# Designing a minibinder against an exo-alpha-sialidase

A tyrosine stands out at this site on the target, an exo-alpha-sialidase from Streptosporangiales: it sits on a strand and meets successive turns of the second helix of a 67-residue minibinder. The rest of the site mixes aromatic, basic and acidic side chains.

Target sequence: MTRRSQRRALSLILATFVAWSQVTPAAHADPRPAQIEAWQQSTSVRLQADGSLSDVLAISPGDVWAVGQQEIWDVWKNRGTIRHWNGSRWAEIGIRDNTAAGNLRGLAAVSSSDVWAVGDGHDGLPFLAHGDQAGFDRVRPLCDPPGSDRVRPPCLRAGDWLGGIDAKSGKVVAVGSREKNGLILTGQGNNWTVQATKEQGALYAVSGGFAVGDTGTEPLIVHYSGGSWKSMPLPSIPGGYLRDVQVDNSKRALAVGGVYRGPGDISPLALTWNGKRWRELRLPRSEARLYGVTGDGKGRYWMTGYDPARAAEPFMLRCEKGDCETIRGGAQQGRSSVRLQAVAYLAGKSTVWAVGHAVDTKDRYTDVVESFAPRTTTSKS

Starting binder: MTKERLLRILNEIEKDPKLGPIERVQYKDFKKQVEKAETEEFIETSEKLLKDIIQKNVREHVSALQE

The two are predicted to dock like this:
């Protein structure tokens, strides 16, 4: 067996420079001062080998879940990992049949005792798991047969891909692709169904009855209504794609991603839902692409991703009432890049945690947990 | 790595069912740039970017191509 050493450099192949000619000062707000917010010291769940975190879910400040992979340079033996924060430390949570799990890409929870993960299986199937702090078990969904057939077939096939997941009491929804179409797996226990999208494309995230992705030429959103998933009308955005969605309620949501216009030409994309239509939200100009979005449930959103023009800085946008601002962290010495793949809001603490990886100058991948939180203003000099 | 070998690897990656639709467009454009490449620096930079893309999305094909 031959293992290939791979080096990663997510830098631009062509040096394209945009002169940044000015920074506009922020408009002065209400005389009541806001709390000062800052990036905290970067931390890690301490993966044992080169790896990355793919998703993060916060139930409470002392109950945070992250998933991803480690041993990324061994494509047959890369290991999916589930990590849990108890308020003081990160711990690895076992999967009882774990030799088949590759990259774990998505997390959802109904409660701290009812947690779901989805990703890649080394057996050529998607990997779906359910559990809690005591451990996870792999779930292999069986679908209802058509008509009067008595044998329940597997819901998933070789070549299927699932990467997004949402969970509510009595219902789990996982999304991805099958062949050239989006794939939606819905159910729990012994009751599972699948649907493919009518459009060619793929789905990457699901929340609150919306699933989002792209067709390869346009963004794609499907919505659950009337017992099935149906395409949503969207503005035409050639090269647009969506990677995550935050749903506050039936009248407020934000879907995020990028617009690919050609090599070295990607810009951030956000679409907002008002209860009747999806519309493009204007964002500060940059070369960033967005990977994750979270919110406080009240119309404030945090979006994370990657800006290749300033690759070593943690990148975030924050939006409120349609106004968005860029929030960059400091470049740490020795890092070539930082990608924040997912972000979660810690309710009651006004804090967001973003997860992903940093790459050093020798192409080594280190998992990161980046925190952005209020600080008490110090008044003494 | 030669230009011809890099293009052969890219052709195999386009067959991966886990490669998403917009990534297929990006790969097609990337392949066109590799076909037009005139410098060794671009080929070396392209190899590094390709390895990153493979590991993120399509890693299984690179192992098969190394036999």
């Amino acid at each position: 067996m031959t293992r290939r050493s791979q080096r990663r450099a997510l830098s631009l192949i062509l040096a394209t420079f945009v002169a940044w000619s000015q920074v506009t000062p922020a408009a002065h707000a209400d005389p009541r001062p806001a709390q000062i917010e800052a990036w905290q010291q970067s931390t890690s769940v301490r993966l044992q080998a080169d790896g990355s975190l793919s998703d993060v879910l916060a139930i409470s400040p002392g109950d945070v879940w992250a998933v991803g992979q480690q041993e990324i340079w061994d494509v047959w033996k890369n290991r999916g990992t589930i990590r849990h924060w108890n308020g003081s430390r990160w711990a690895e949570i076992g999967i009882r049949d774990n030799t088949a799990a590759g990259n774990l890409r998505g997390l959802a929870a109904v409660s701290s005792s009812d947690v779901w993960a989805v990703g890649d299986g080394h057996d050529g199937l998607p990997f779906l798991a359910h559990g809690d702090q005591a451990g996870f078990d792999r779930v292999r969904p069986l679908c209802d047969p058509p008509g009067s057939d008595r044998v329940r077939p597997p819901c998933l096939r070789a070549g299927d891909w699932l990467g997004g997941i949402d969970a509510k009491s009595g219902k789990v929804v996982a999304v991805g692709s099958r062949e050239k179409n989006g794939l939606i797996l819905t159910g729990q226990g012994n009751n599972w169904t699948v649907q493919a999208t009518k459009e060619q494309g793929a789905l990457y995230a699901v929340s609150g009855g919306f699933a989002v992705g792209d067709t390869g030429t346009e963004p794609l959103i499907v919505h659950y209504s009337g017992g099935s998933w149906k395409s949503m009308p969207l503005p035409s955005i050639p090269g647009g794609y969506l990677r995550d969605v935050q749903v506050d309620n039936s009248k407020r949501a934000l879907a995020v991603g990028g617009v690919y216009r050609g090599p070295g030409d990607i810009s951030p994309l956000a679409l907002t839902w008002n209860g009747k239509r999806w519309r493009e939200l204007r964002l500060p100009r940059s070369e960033a692409r967005l990977y994750g979005v979270t919110g406080d449930g009240k119309g404030r959103y945090w979006m994370t991703g990657y800006d290749p023009a300033r690759a070593a800085e943690p990148f975030m946008l924050r939006c409120e009432k349609g106004d968005c601002e860029t929030i960059r962290g400091g470049a740490q010495q020795g890092r070539s890049s930082v990608r924040l793949q997912a972000v979660a809001y810690l309710a009651g603490k006004s804090t967001v945690w973003a997860v992903g990886h940093a790459v050093d100058t020798k192409d080594r991948y280190t998992d990161v947990v980046e925190s952005f939180a209020p600080r008490t203003t110090t008044s003494k000099s | 790595m030669t230009k011809e070998r890099l293009l052969r690897i890219l052709n195999e990656i386009e067959k991966d069912p886990k490669l998403g639709p917009i990534e297929r467009v990006q790969y097609k454009d990337f392949k066109k740039q590799v076909e037009k490449a005139e410098t060794e620096e671009f080929i070396e930079t392209s190899e590094k970017l390709l390895k990153d893309i493979i590991q993120k999305n399509v890693r299984e094909h690179v192992s098969a191509l190394q036999e």

That tyrosine is target Y260. Each variant below is compared with the parent sequence, meaning the best design up to that point. All structures and binding effects are computed, and none has been measured.

## 1. F30L and V58G

Problem: What follows from F30L in binder helix 2 and V58G in the loop after helix 3?

Solution: The pair is expected to enhance affinity greatly, and this variant becomes the parent sequence. Neither old residue has a steady target contact. Now the binder shifts, L30 grazes target P263, and the G58 backbone hydrogen-bonds to target R105. Binder L49 also settles against target P263 and G264, while binder D52 hydrogen-bonds to target Y306. Glycine's flexibility may permit this arrangement, but either mutation could be responsible.

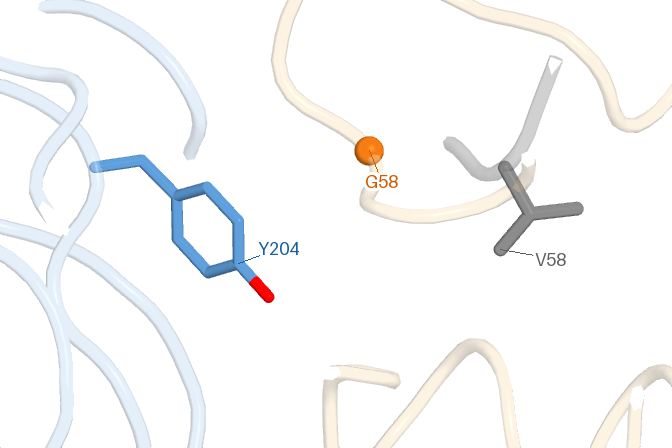
V58G near target Y204, with the old residue gray, the new one orange and the target's residues blue. Each close-up shows one of several predicted models, with close polar atoms joined by dashes; the discussion ignores those that don't recur across predictions.

## 2. I22N and H61Y

Problem: How does the binder fare with I22N in helix 2 and H61Y in a loop?

Solution: A large reduction in affinity is expected, so both are dropped. Binder I22 rests against target D214, G216, G239, Y241 and Y260, with a backbone hydrogen bond to D214, whereas binder H61 has no lasting contact. The variant cannot be placed reliably. Polar asparagine plausibly suits those tyrosine rings less well than isoleucine does.

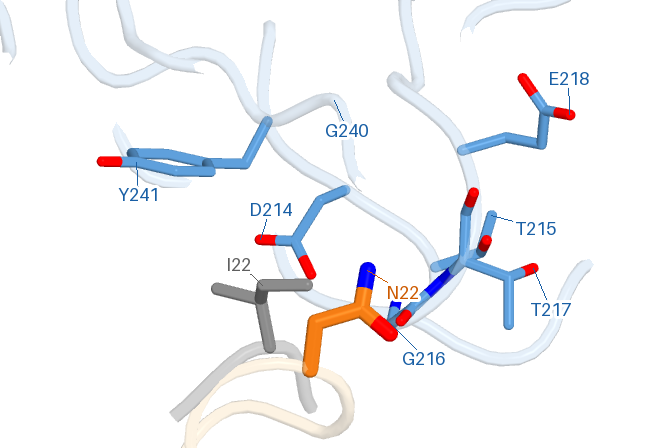
I22N overlaid on the parent's pose, near target D214, G216 and Y241.

## 3. Q66L

Problem: What does Q66L in binder helix 4 do alone?

Solution: It is expected to reduce affinity sharply and is not kept. The glutamine lies against target W73 and hydrogen-bonds to its backbone. Leucine's side chain cannot make that bond, a possible cause, although the variant yields no dependable pose to inspect.

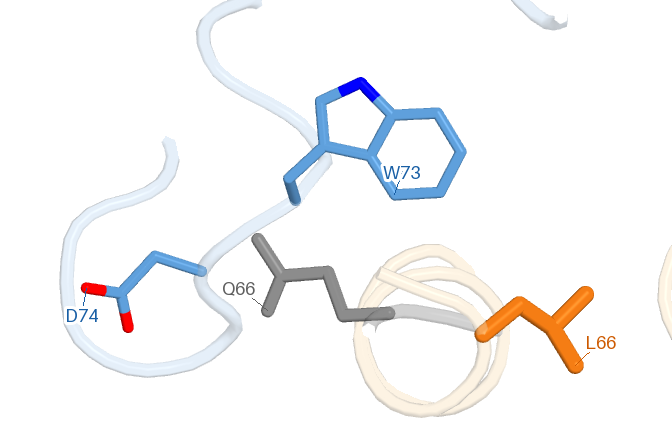
Q66L overlaid on the parent's pose, beside target W73 and D74.

## 4. Q33M and D52S

Problem: What if Q33M in binder helix 2 accompanies D52S in helix 3?

Solution: Together they are expected to reduce affinity greatly, and the parent sequence stands. Binder Q33 touches target P263, while binder D52 hydrogen-bonds to target Y306 and forms a salt bridge with target R339. The variant's placement is uncertain. Short, neutral serine cannot keep the salt bridge, which may explain the loss, though Q33M could contribute.

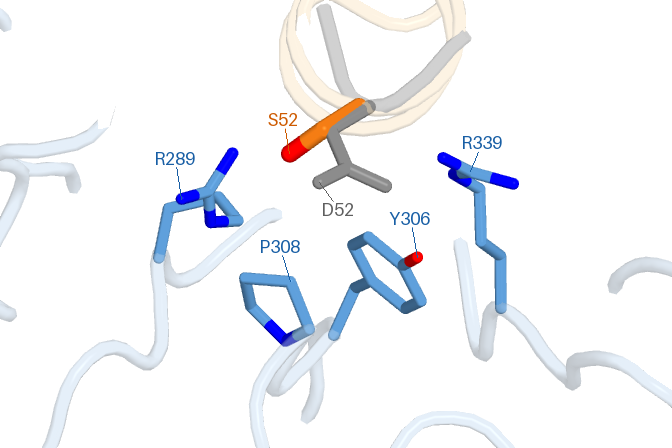
D52S overlaid on the parent's pose, among target R289, Y306, P308 and R339.

## 5. K48M and K51E

Problem: How do K48M and K51E, both in binder helix 3, affect the design?

Solution: Reduced affinity is expected, and neither is retained. Binder position 48 loses a glancing contact with target P308. Position 51 trades its salt bridge to target D363 for one to R339, plus a hydrogen bond to Y365. The binder shifts, losing its L49 packing and the bond from its D52 to target Y306. Those losses may outweigh the new contacts.

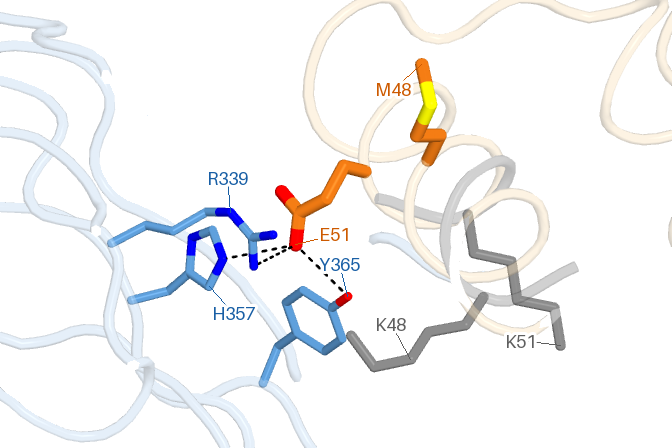
K51E and K48M, with target R339, H357 and Y365.

## 6. K56D

Problem: What comes of reversing a charge in binder helix 3 with K56D?

Solution: This mutation is expected to enhance affinity greatly, and it joins the parent sequence. Lysine merely rests against target Q341. Aspartate forms salt bridges with target R289 and R339 and a hydrogen bond with Y291. A negative charge probably suits these arginines far better than a positive one, enough to offset the lost bridge between binder E23 and target R243.

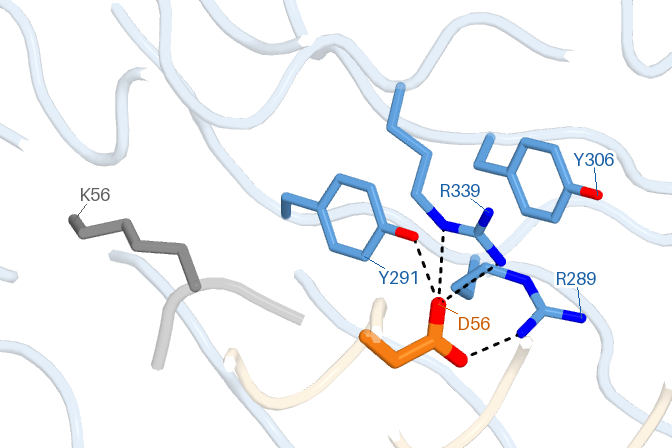
K56D among target R289, Y291, Y306 and R339.

## 7. K18H and Q55E

Problem: What happens with K18H in a binder loop and Q55E in helix 3?

Solution: Affinity is expected to stay about level, so the parent sequence remains. H18 still lies against target G159 and W161, with its hydrogen bond moving from the backbone of target G124 to that of G159. At position 55, a hydrogen bond to target R339 becomes a salt bridge. However, the pose shifts and binder E60 approaches the like charge of target D120, perhaps cancelling any gain.

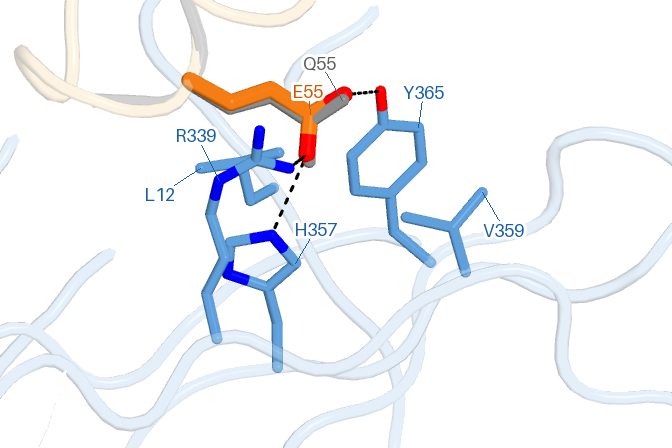
Q55E with target R339, H357, V359 and Y365.

## 8. Q26M

Problem: How does Q26M in binder helix 2 compare?

Solution: Little change in affinity is expected, and Q26 stays. Methionine keeps the contact with target Y260 and reaches Y241, while binder E60 loses its hydrogen bond to target Q69. The extra nonpolar contact brings no apparent net benefit.

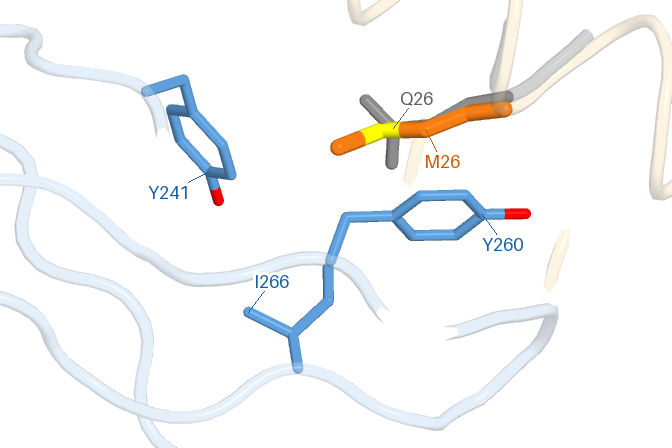
Q26M beside target Y241, Y260 and I266.

## 9. Q55E and H61Y

Problem: What results from pairing Q55E in binder helix 3 with the loop mutation H61Y?

Solution: The pair is expected to leave affinity much the same and is not adopted. E55 again bridges to target R339, while Y61 gives up the histidine's contact with target N78. Tolerance of H61Y here points to I22N as the likelier cause in variant 2, although the parent sequence differs.

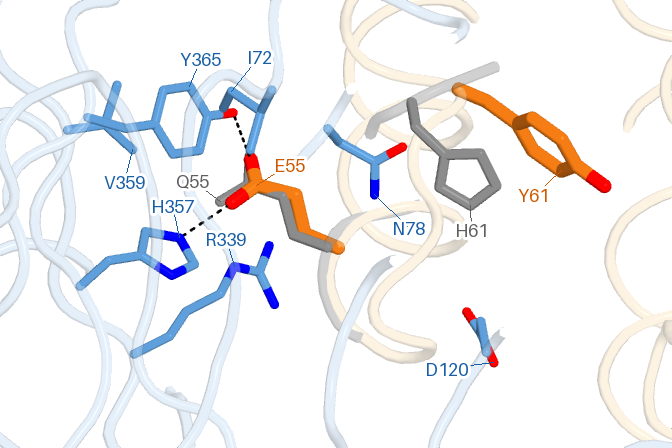
Q55E and H61Y, with target N78, R339, H357 and Y365.

## 10. Q26L and D56E

Problem: What is the effect of Q26L in binder helix 2 with D56E in helix 3?

Solution: These mutations are expected to reduce affinity, and both are set aside. L26 still touches target Y260. E56 keeps the hydrogen bond to target Y291 but, in a shifted pose, lacks the salt bridges to R289 and R339. Glutamate's extra carbon may misplace the charge, though Q26L is not ruled out.

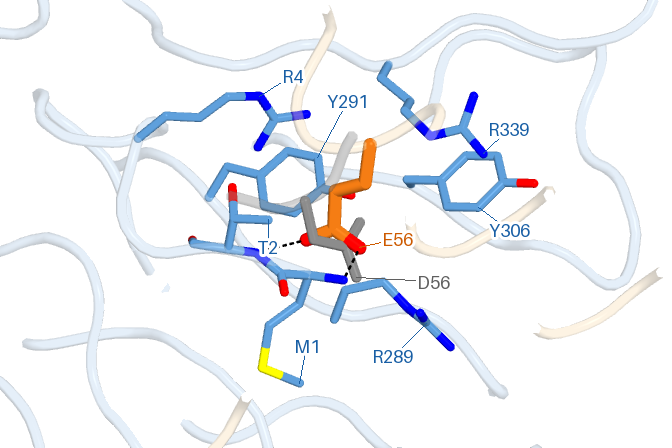
D56E with target R289, Y291, Y306 and R339.

## 11. Q55E

Problem: What does Q55E in binder helix 3 do by itself?

Solution: Expected affinity is essentially unchanged, so Q55 remains. Glutamate gains a salt bridge to target R339 and a hydrogen bond to Y365, but the bonds from binder D52 to target Y306 and from binder E60 to target Q69 disappear. With binder D56 already engaging R339, another acid may add little.

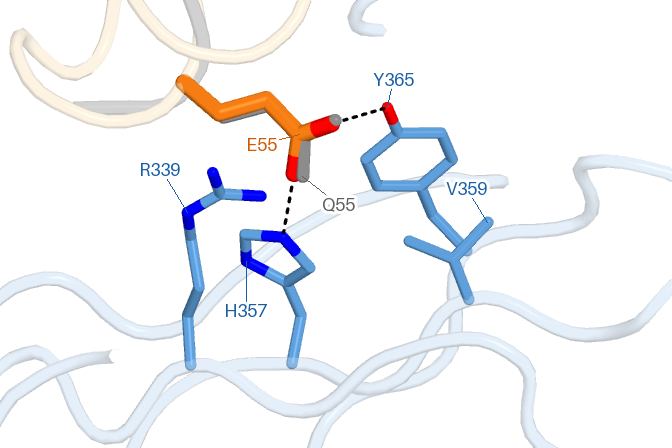
Q55E beside target R339, H357, V359 and Y365.

## 12. T2S and L49H

Problem: How does the binder respond to T2S in its opening loop and L49H in helix 3?

Solution: No clear change in affinity is expected, and neither is carried forward. Position 2 makes no steady target contact with either side chain. Histidine covers target P263 and G264 as leucine does, suggesting that this patch accepts either.

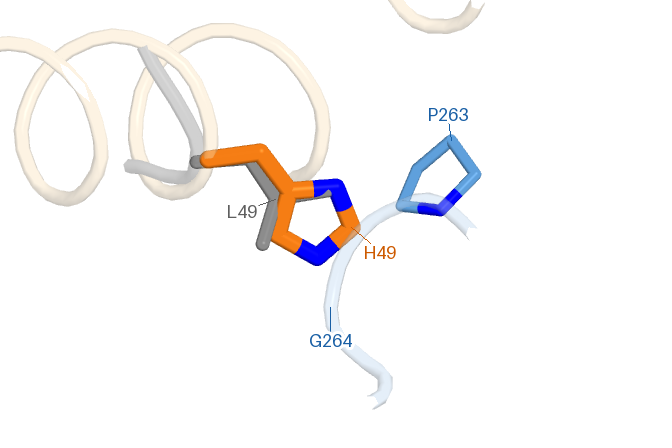
L49H beside target P263 and G264.

## 13. F42E and R59G

Problem: What about F42E in binder helix 3 with R59G in the following loop?

Solution: This variant is expected to enhance affinity and becomes the parent sequence. Position 42 has no lasting target contact before or after. Binder R59 sits near the like charge of target R105, whereas G59 only brushes target I72 and Y365. Binder E23 also regains its bridge to target R243. Relief of repulsion is a plausible reason, but neither mutation is tested alone.

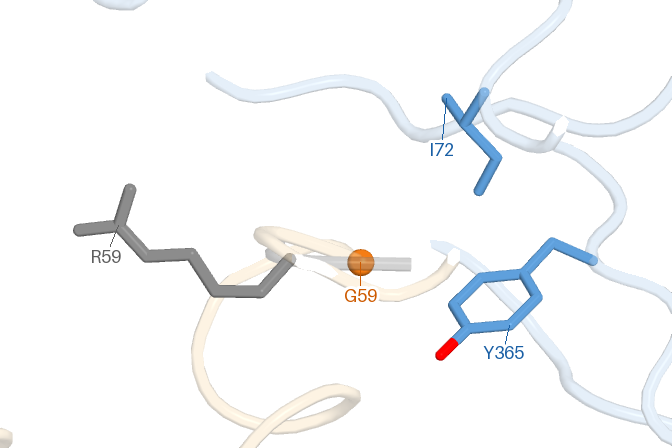
R59G near target I72 and Y365.

## 14. D56L and V62I

Problem: Where do D56L in binder helix 3 and V62I in helix 4 lead?

Solution: The combination is expected to reduce affinity, so the parent sequence holds. L56 lies against target S52 and H357, giving up aspartate's bonds to R289, R339 and Y291. I62 touches target I72, W73 and Y365 just as valine does, making the lost carboxylate the likelier cause.

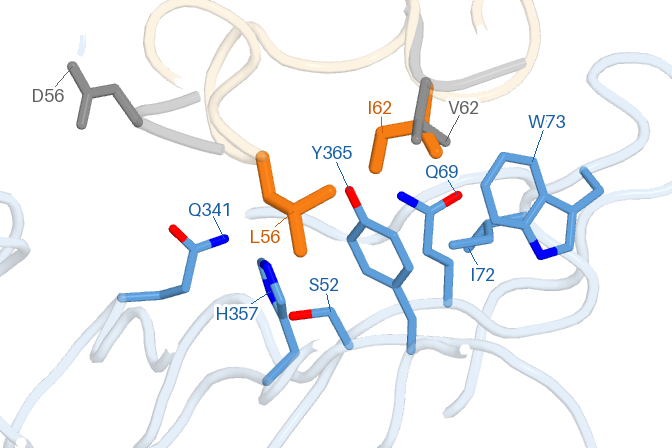
D56L and V62I, with target S52, I72, W73, H357 and Y365.

## What this target wants from a binder

The best design carries F30L, F42E, K56D, V58G and R59G. Its interface is confidently modelled, and its predicted affinity is far above that of the start.

Final binder: MTKERLLRILNEIEKDPKLGPIERVQYKDLKKQVEKAETEEEIETSEKLLKDIIQDNGGEHVSALQE

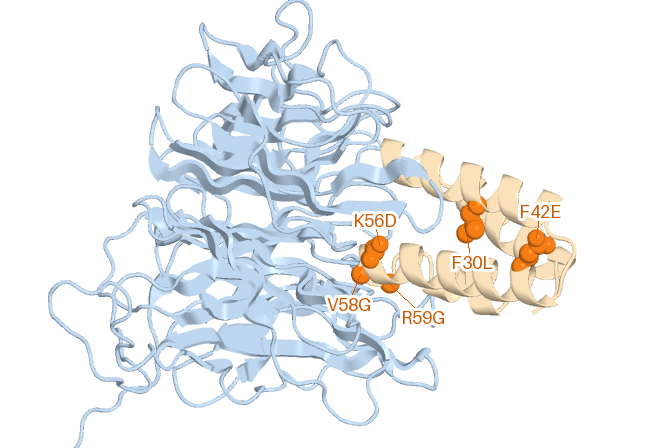
The final complex, with the target pale blue, the binder pale orange and side chains that differ from the start as orange spheres.

The predictions favor aspartates at binder positions 52 and 56, facing target R289 and R339, with the clearest evidence at 56. They also favor keeping nonpolar I22 against target Y241 and Y260, and polar Q66 against target W73. Binder K51 and E23 supply opposite charges to target D363 and R243, respectively. Glycines appear to suit binder loop positions 58 and 59, though each arrives alongside another mutation.

Binder positions 18, 26, 49 and 55 each accept an alternative without predicted gain. The predictions argue against leucine at 66 and lysine at 56. From paired mutations, they also caution against glutamate or leucine at 56, asparagine at 22, serine at 52, glutamate at 51 and a positive charge beside target R105.